Designing a minibinder against the chemotaxis protein CheW

The target is CheW from Myxococcota, a member of a protein family that couples bacterial chemoreceptors to their kinase. Its site consists of several strands and neighbouring loops, mixing nonpolar side chains with charged ones.

Target sequence: MLGVVMHVLEFEIGSTRYAVPVERVVEVVLRVWLTALPGAPPAVVGAFNYRGAATVAVDLRSRLGHPERPPSPGDHLIVVRGARRTLALVVDRVRSLREIPLSLVQAPSIALPHVRGIATLDDGLLLLEDLDAVLSLDEEESVARALSPPATASAP

Starting binder, 91 residues: NKVEIIEELIEDAENILEMLKEGKSAEEVMDEVISSDFYPDFWEKHQEDPKLNDVFIAFGKIFFELDEDTVKENIDELEELKEEAIEEEKQ

Computed backbone of the complex, before any changes:
Amino acid sequence: MLGVVMHVLEFEIGSTRYAVPVERVVEVVLRVWLTALPGAPPAVVGAFNYRGAATVAVDLRSRLGHPERPPSPGDHLIVVRGARRTLALVVDRVRSLREIPLSLVQAPSIALPHVRGIATLDDGLLLLEDLDAVLSLDEEESVARALSPPATASAP
Amino acid sequence: NKVEIIEELIEDAENILEMLKEGKSAEEVMDEVISSDFYPDFWEKHQEDPKLNDVFIAFGKIFFELDEDTVKENIDELEELKEEAIEEEKQ
């Protein structure tokens, strides 16, 4: 049926357009101060207090093949429900909410890291991020350890 | 001071509301905010202060779905944060 659509939030990293399902988005905010998280995986650039919970921020730039860029005032955090935790994605710019006909979504013909689909739209390609693959199981464990109170910091 | 910072953000949000009422698109408004005299300097000055994260989160919500109703709701949230900050200064 031609009416089946996916509702997504479109954003940019570098010159590439990405999207995530809107139902997985908790909130979009401008980039805030991120506290360094020693022991976290390299993709985790820090953590912040989101509504009382320590929430890690993941920058997928290097995994997606984008050059590093200094933080800028237009950067966003997209707070999403990941596979095992709420986390934030650091992105260059949030664009818009869109409806994408599922008939235009295809699996990538070449394995792309963290991409589960490609939509071919009138205005170009849109890469659908795999929110369940943002952190591996090993990375999830490293984040859990890094967020736990360190025994040395609380030891007498 | 945090109260003054919140007041400046409310003024900026009210300017955003005016641009939307004038018919500017969300993209045009966001481009103007990022390139304005105020927000980039404010962000560069304060982006490393974790005590302001709640303020930045409140202000930043307007960019998720940038329309008149969302901006009005976020101005109300900023006003609440301002009232809280005023009470903290009295203590």

None of these binders has been made or tested; all structures and binding effects are computed.

At the start, the binder's second helix forms salt bridges with target R93 and R95, its third lies against target P73, and its fourth reaches target Y50. One binder loop meets target W33, and another rests on the strands around target V28 and L97. Each design makes replacements in the running best, initially this starting binder.

Are Q47K and K61R together bad news for binding?

Prediction: No, they are good news, and both carry forward. Binder K47 rests against target W33, where glutamine made a backbone hydrogen bond, while R61 keeps lysine's salt bridge to target E27. Binder M30 gains packing and G60 a backbone hydrogen bond, both with target L30. Binder N53 leaves target V32 and moves its hydrogen bond from the backbone of W33 to that of N49. Neither replacement can be credited alone.

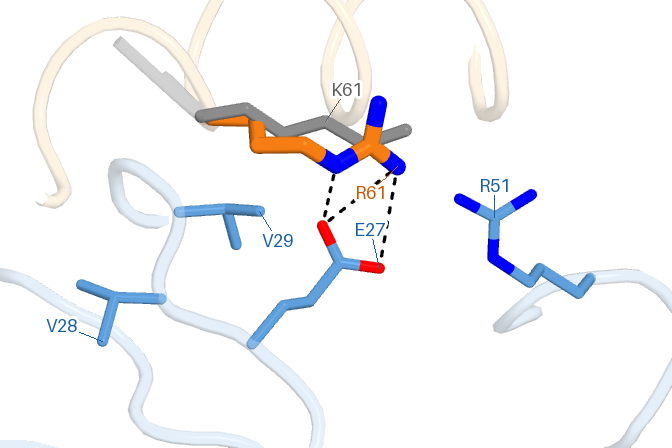
K61R near target E27, V28, V29 and R51, with the old side chain gray, the new one orange and target residues blue. Here and below, any dashes link polar atoms that lie close in one sampled model; the text goes by what most predictions agree on, which may be fewer bonds.

What is the verdict on N53V, F63E and F64Y: tighter, looser or the same binding?

Prediction: Far looser, with no reliable placement on the target. In the running best, binder N53 bonds to the backbone of target N49, F63 has no steady partner, and F64 lies against target L9 and L97. Valine's side chain cannot form that bond, and the added charge and hydroxyl may suit the nonpolar strands poorly.

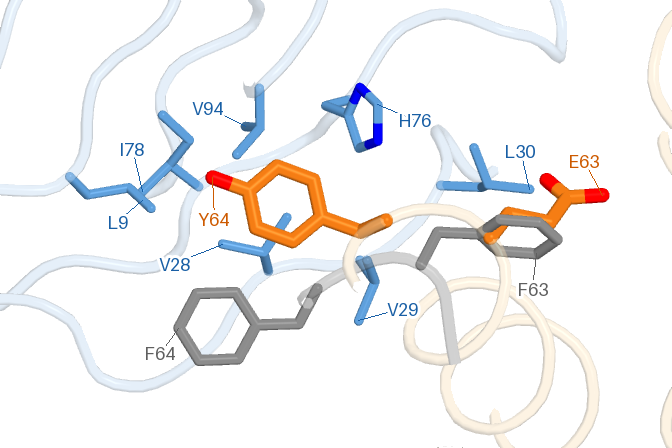
F64Y and F63E overlaid near target L9, V28, L30 and H76.

How would you characterise the binding outcome of Y39W, K47L and N53I?

Prediction: Greatly impaired binding. Before the change, binder Y39 touches target L30 and P73, K47 touches target W33, and N53 bonds to target N49. A bulkier ring or the loss of polar groups could be responsible, but the new complex is too uncertain to show which.

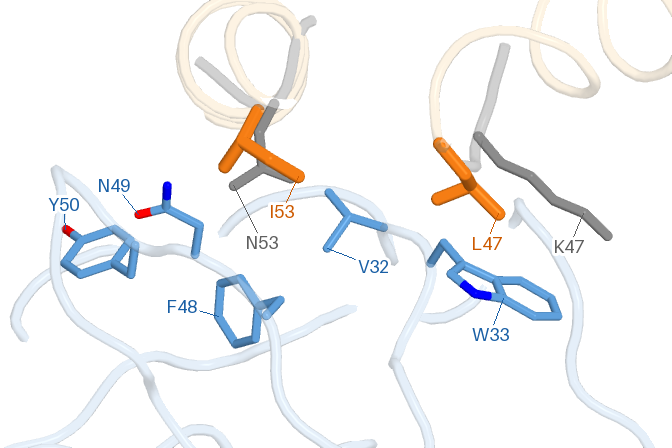
K47L and N53I overlaid near target V32, W33 and N49.

Where does the design with K47R, G60Q and E77D land relative to the running best?

Prediction: Far below it, without a dependable bound arrangement. Binder K47 and E77 are replaced by residues of the same charge, and only the former had a steady partner, target W33. G60Q is perhaps the likeliest cause, since it adds a side chain where the binder's backbone comes close enough to bond with that of target L30.

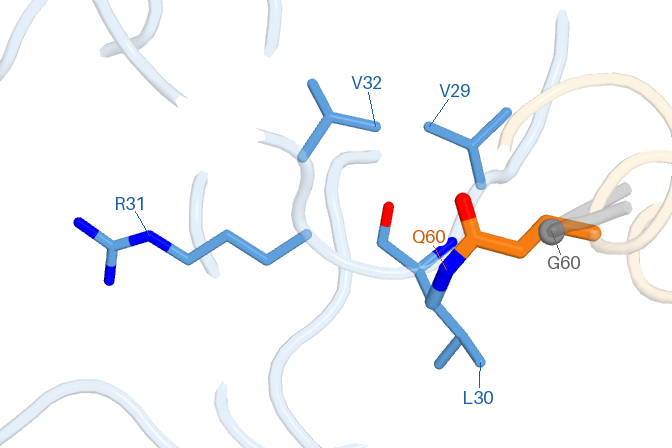
G60Q beside target V29, L30, R31 and V32.

Is combining Y39V with D54Q bad news for binding?

Prediction: Yes, very bad news, and the binder finds no convincing seat. Valine is probably too short to reach target L30 and P73 as the Y39 ring does. Binder D54 has no lasting target contact, although losing its charge could matter indirectly.

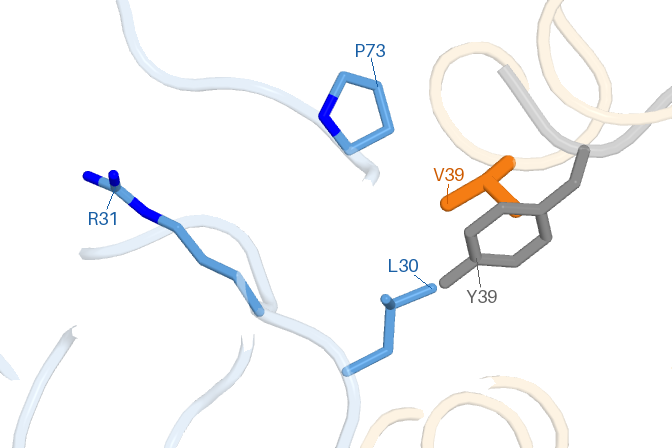
Y39V beside target L30, R31 and P73.

Does F63P make binding tighter, looser or the same?

Prediction: Tighter, and this design becomes the running best. Binder F63 had no consistent partner, and proline only grazes target V28. Farther away, salt bridges appear from binder E27 to target R93 and from binder E77 to target R51. Proline restricts backbone motion, so it may help by holding the loop in a suitable shape.

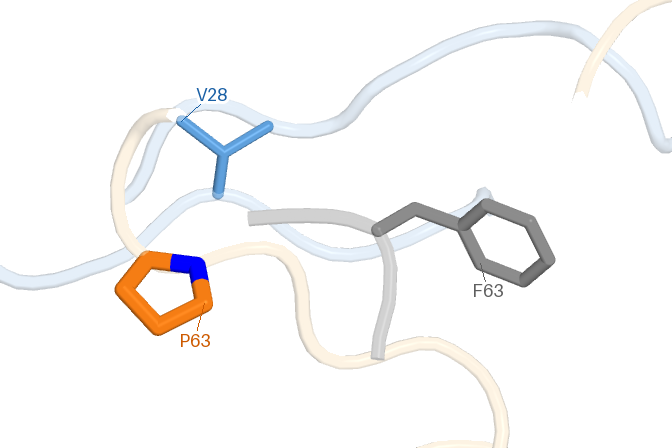
F63P overlaid beside target V28.

What is the binding outcome of R61K, I62N and F64W?

Prediction: Greatly improved binding, and all three carry forward. Binder W64 keeps phenylalanine's contacts with target L9 and L97 and trades V22 and V25 for V28, V94 and S96. N62 gives up isoleucine's packing on target V28, L30 and H76 but retains the backbone hydrogen bond to V28, while binder P63 settles against target V28, V29 and L30. K61 still touches target E27, without the salt bridge. The larger ring plausibly covers the strands better, though its contribution is not isolated.

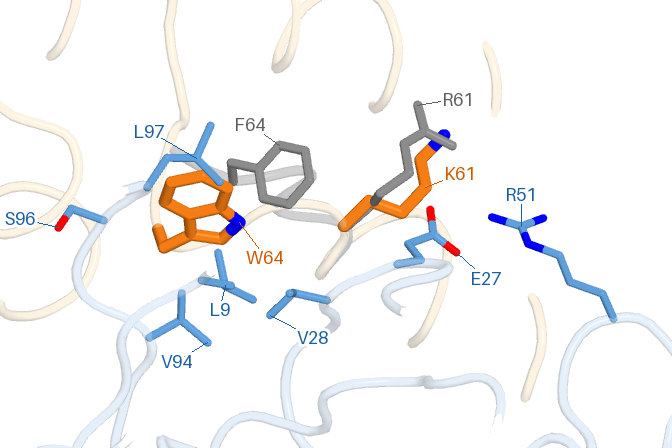
F64W and R61K overlaid among target L9, E27, V28, V94, S96 and L97.

Where do W43F, I57V and P63S put the binder relative to the running best?

Prediction: Far below it. Binder F43 still meets target P73, but the shorter V57 loses target Y50 and only brushes V29 and V32. S63 keeps target L30 and hydrogen-bonds to H76, yet lacks proline's contacts with V28 and V29. The lost nonpolar packing may outweigh both that bond and a new contact from binder F56 to target V32.

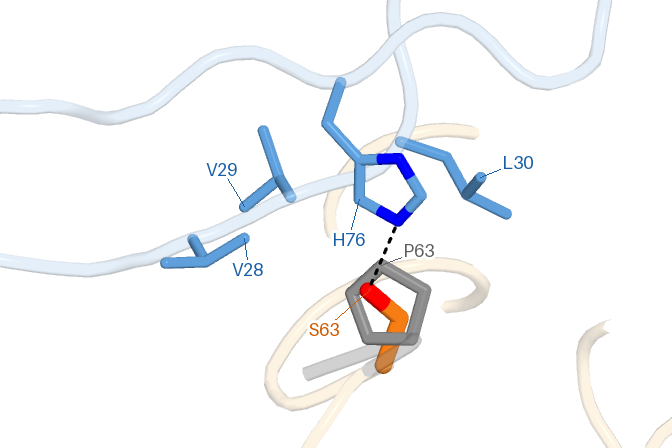
P63S beside target V28, V29, L30 and H76.

Do N53E and F56L spell bad news for binding?

Prediction: Yes, they do. Binder E53 preserves the bond to the backbone of target N49 and adds packing against F48 and N49, while L56 skims target V32 just as phenylalanine did. These contacts do not explain the decline.

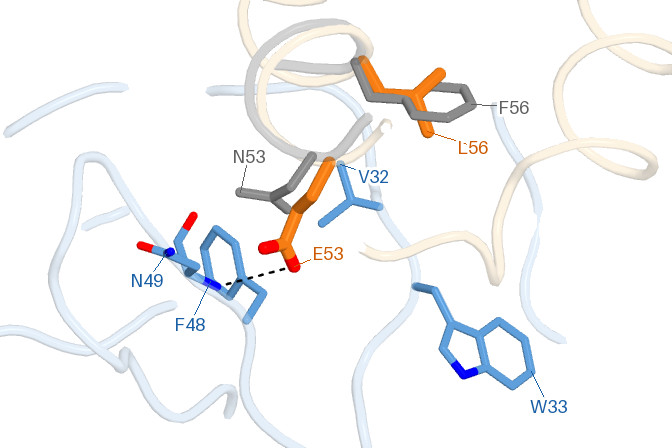
N53E and F56L near target V32, W33, F48 and N49.

What is your verdict on A26S: tighter, looser or the same?

Prediction: About the same, so the running best keeps alanine. Neither small side chain at this position in the binder's second helix makes steady contact with the target.

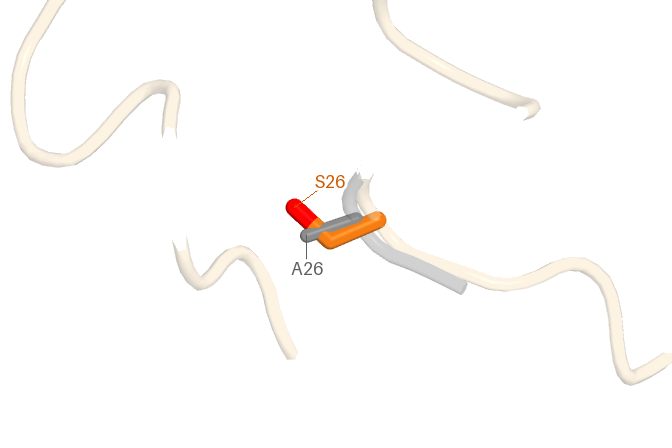
A26S, with no target residue near enough to draw.

How would you describe binding when A26S is paired with N53E?

Prediction: Essentially unchanged, and neither replacement is kept. Binder S26 stays out of contact, while E53 again holds the backbone of target N49 and adds packing against F48 and N49. Glutamate thus seems tolerated, which suggests that F56L accounts for the earlier decline.

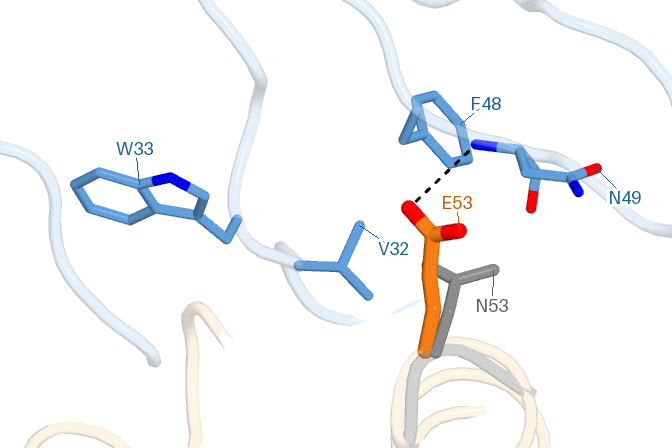
N53E near target V32, W33, F48 and N49.

Where does a design carrying W43V, I57Q and P63W stand against the running best?

Prediction: Far below it, with no trustworthy fit to the target. The replacements shrink binder W43 at target P73, make I57 polar at target Y50, and put a bulky ring where P63 nestles against target V28, V29, L30 and H76. Any of these could upset the packing.

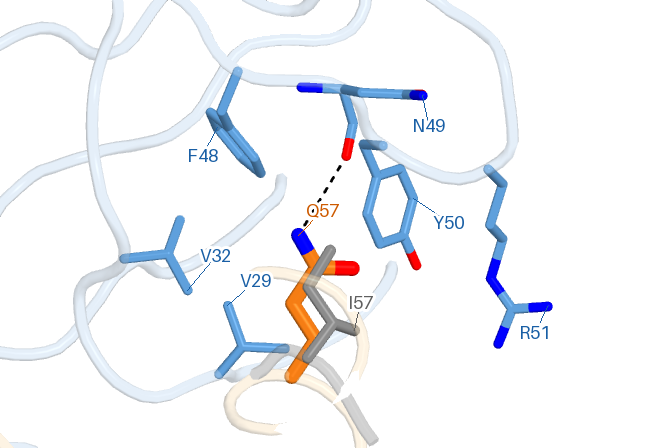
I57Q near target V29, F48 and Y50.

Are E48D and N53R bad news for binding?

Prediction: Yes, very bad news. Binder D48 touches target W33 as glutamate did. R53 trades the bond to target N49 for packing on V32, W33 and F48 and hydrogen bonds to T35 and the W33 backbone, while binder K47 loses target W33. The long arginine may disturb this patch despite its added contacts.

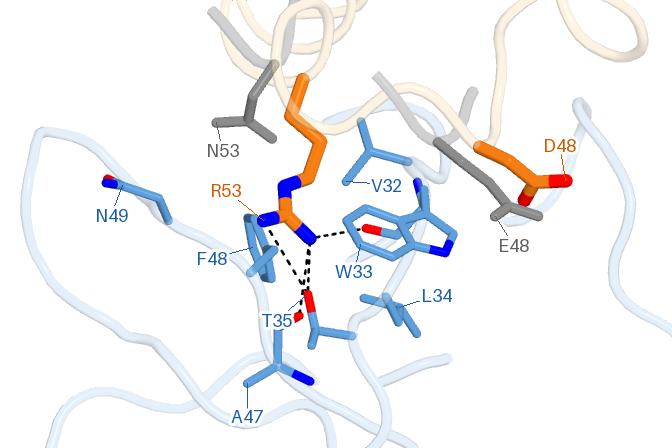
N53R and E48D near target V32, W33, T35, F48 and N49.

Is binding tighter, looser or the same with N62P?

Prediction: Far looser. Binder P62 touches target V28, but the backbone hydrogen bond that both asparagine and isoleucine made there is gone. Proline has no backbone NH to donate, which is the likely reason. The disturbance also spreads, as binder K47, N53 and K61 lose their respective contacts with target W33, N49 and E27.

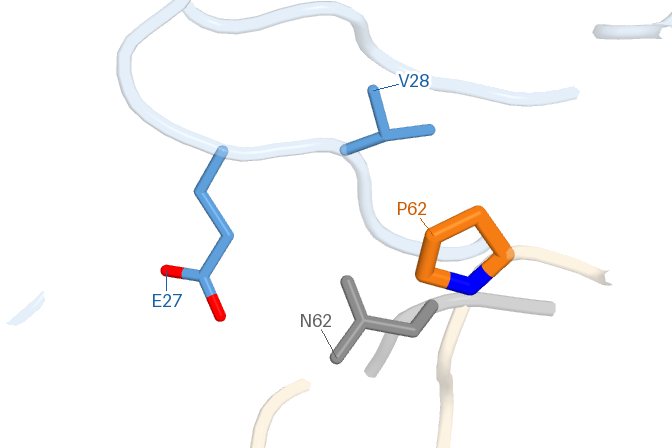
N62P beside target E27 and V28.

How would you characterise the effect of I34V and P63R?

Prediction: Impaired binding. Binder V34 keeps isoleucine's contact with target G74. R63 retains target V28, L30 and H76 and adds a backbone bond to V28, but loses V29. Next door, binder W64 slips from target V94 and S96 toward V25, suggesting that proline helps position the tryptophan.

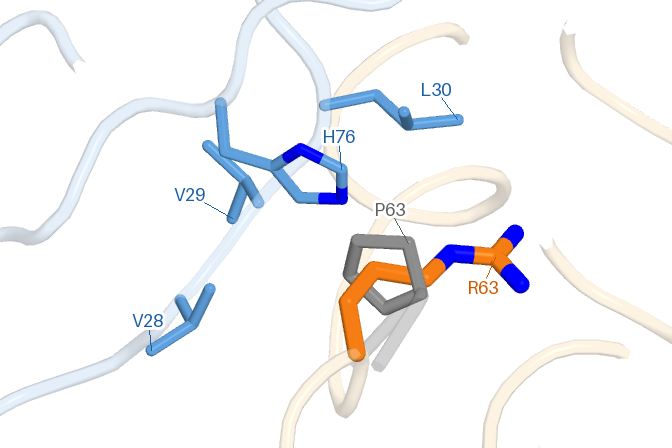
P63R beside target V28, V29, L30 and H76.

Where does the P40I design land relative to the running best?

Prediction: Below it. Neither residue at this position in the binder's third helix has a steady target partner, but binder I34 shifts from target G74 to L30. The effect appears indirect, perhaps through a change in local backbone shape.

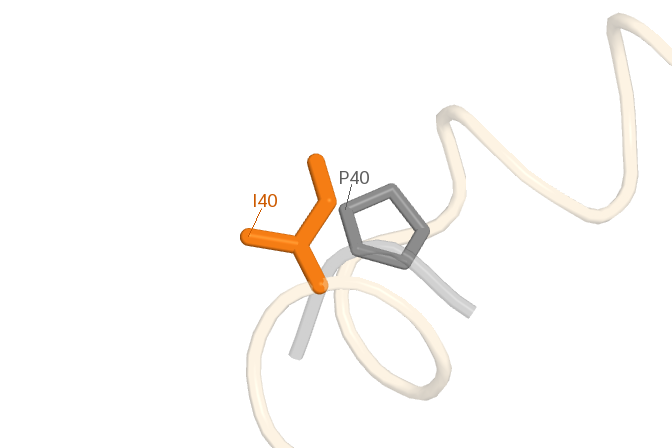
P40I, with no target residue close enough to show.

Is P63N bad news for binding?

Prediction: Yes, it is. Binder N63 hydrogen-bonds to target H76 but gives up proline's packing against V28, V29, L30 and H76, and binder W64 loses target S96. As in the serine design, a polar bond seems a poor exchange for a compact, rigid ring.

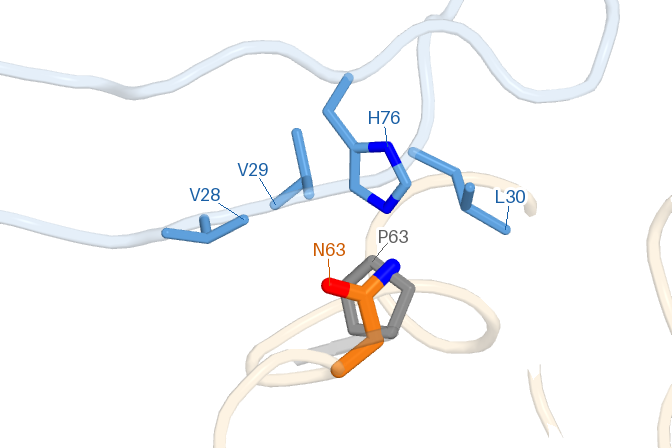
P63N beside target V28, V29, L30 and H76.

What is the verdict on G60D with K61L: tighter, looser or the same?

Prediction: Far looser. Binder D60 loses glycine's backbone bond to target L30 and brings a negative charge near target E27, probably causing repulsion. L61 leaves target E27 and R51, instead touching L30 and bonding through its backbone to H76. The links from binder E27 to target R93 and from binder N53 to target N49 also disappear. The effects of the two replacements cannot be separated.

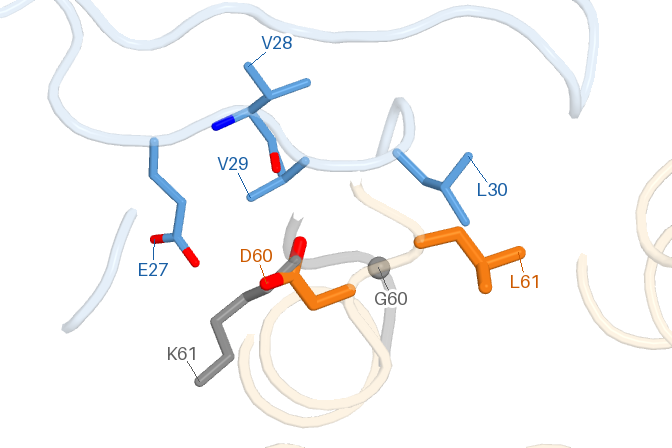
K61L and G60D overlaid near target E27, V28, V29 and L30.

The best design overall is the one produced by R61K, I62N and F64W. It differs from the start by Q47K, I62N, F63P and F64W, since position 61 returns to lysine. It is predicted to bind far better than the starting binder, and its interface is modelled with confidence.

Final sequence: NKVEIIEELIEDAENILEMLKEGKSAEEVMDEVISSDFYPDFWEKHKEDPKLNDVFIAFGKNPWELDEDTVKENIDELEELKEEAIEEEKQ

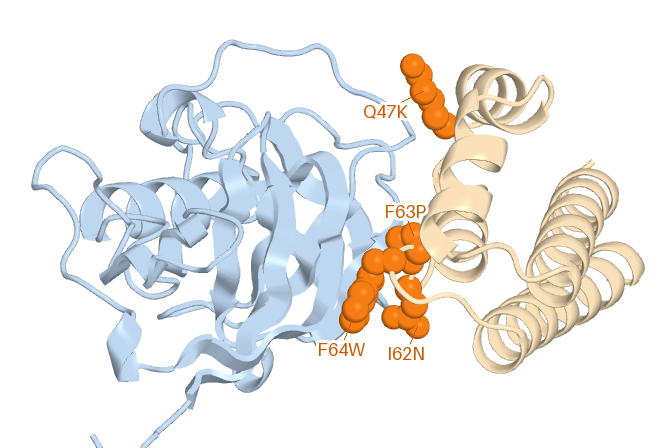
The whole final complex, with the target pale blue, the binder pale orange and side chains that differ from the start as orange spheres.

Against CheW, the predictions favour a close fit of binder positions 60 to 64 along the target strand bearing V28, V29 and L30. That means glycine at 60, a residue that preserves the backbone hydrogen bond at 62, and proline at 63. Tryptophan at 64, introduced alongside other replacements, spreads across the strands at target L9, V94 and L97.

Around this core, the favoured binder keeps aromatic Y39 and W43 on target P73, nonpolar I57 on target Y50, and the long side chains of K47 and E48 on target W33. Asparagine or glutamate at 53 bonds to the backbone of target N49, and acidic binder residues at 27, 31 and 77 pair with target R93 and R51.

The predictions argue most directly against proline at binder position 62, asparagine at 63 and isoleucine at 40. Less certainly, because the replacements come in groups, they discourage larger residues at 60, arginine or branched nonpolar residues at 53, and smaller side chains at 39, 43, 56 and 57.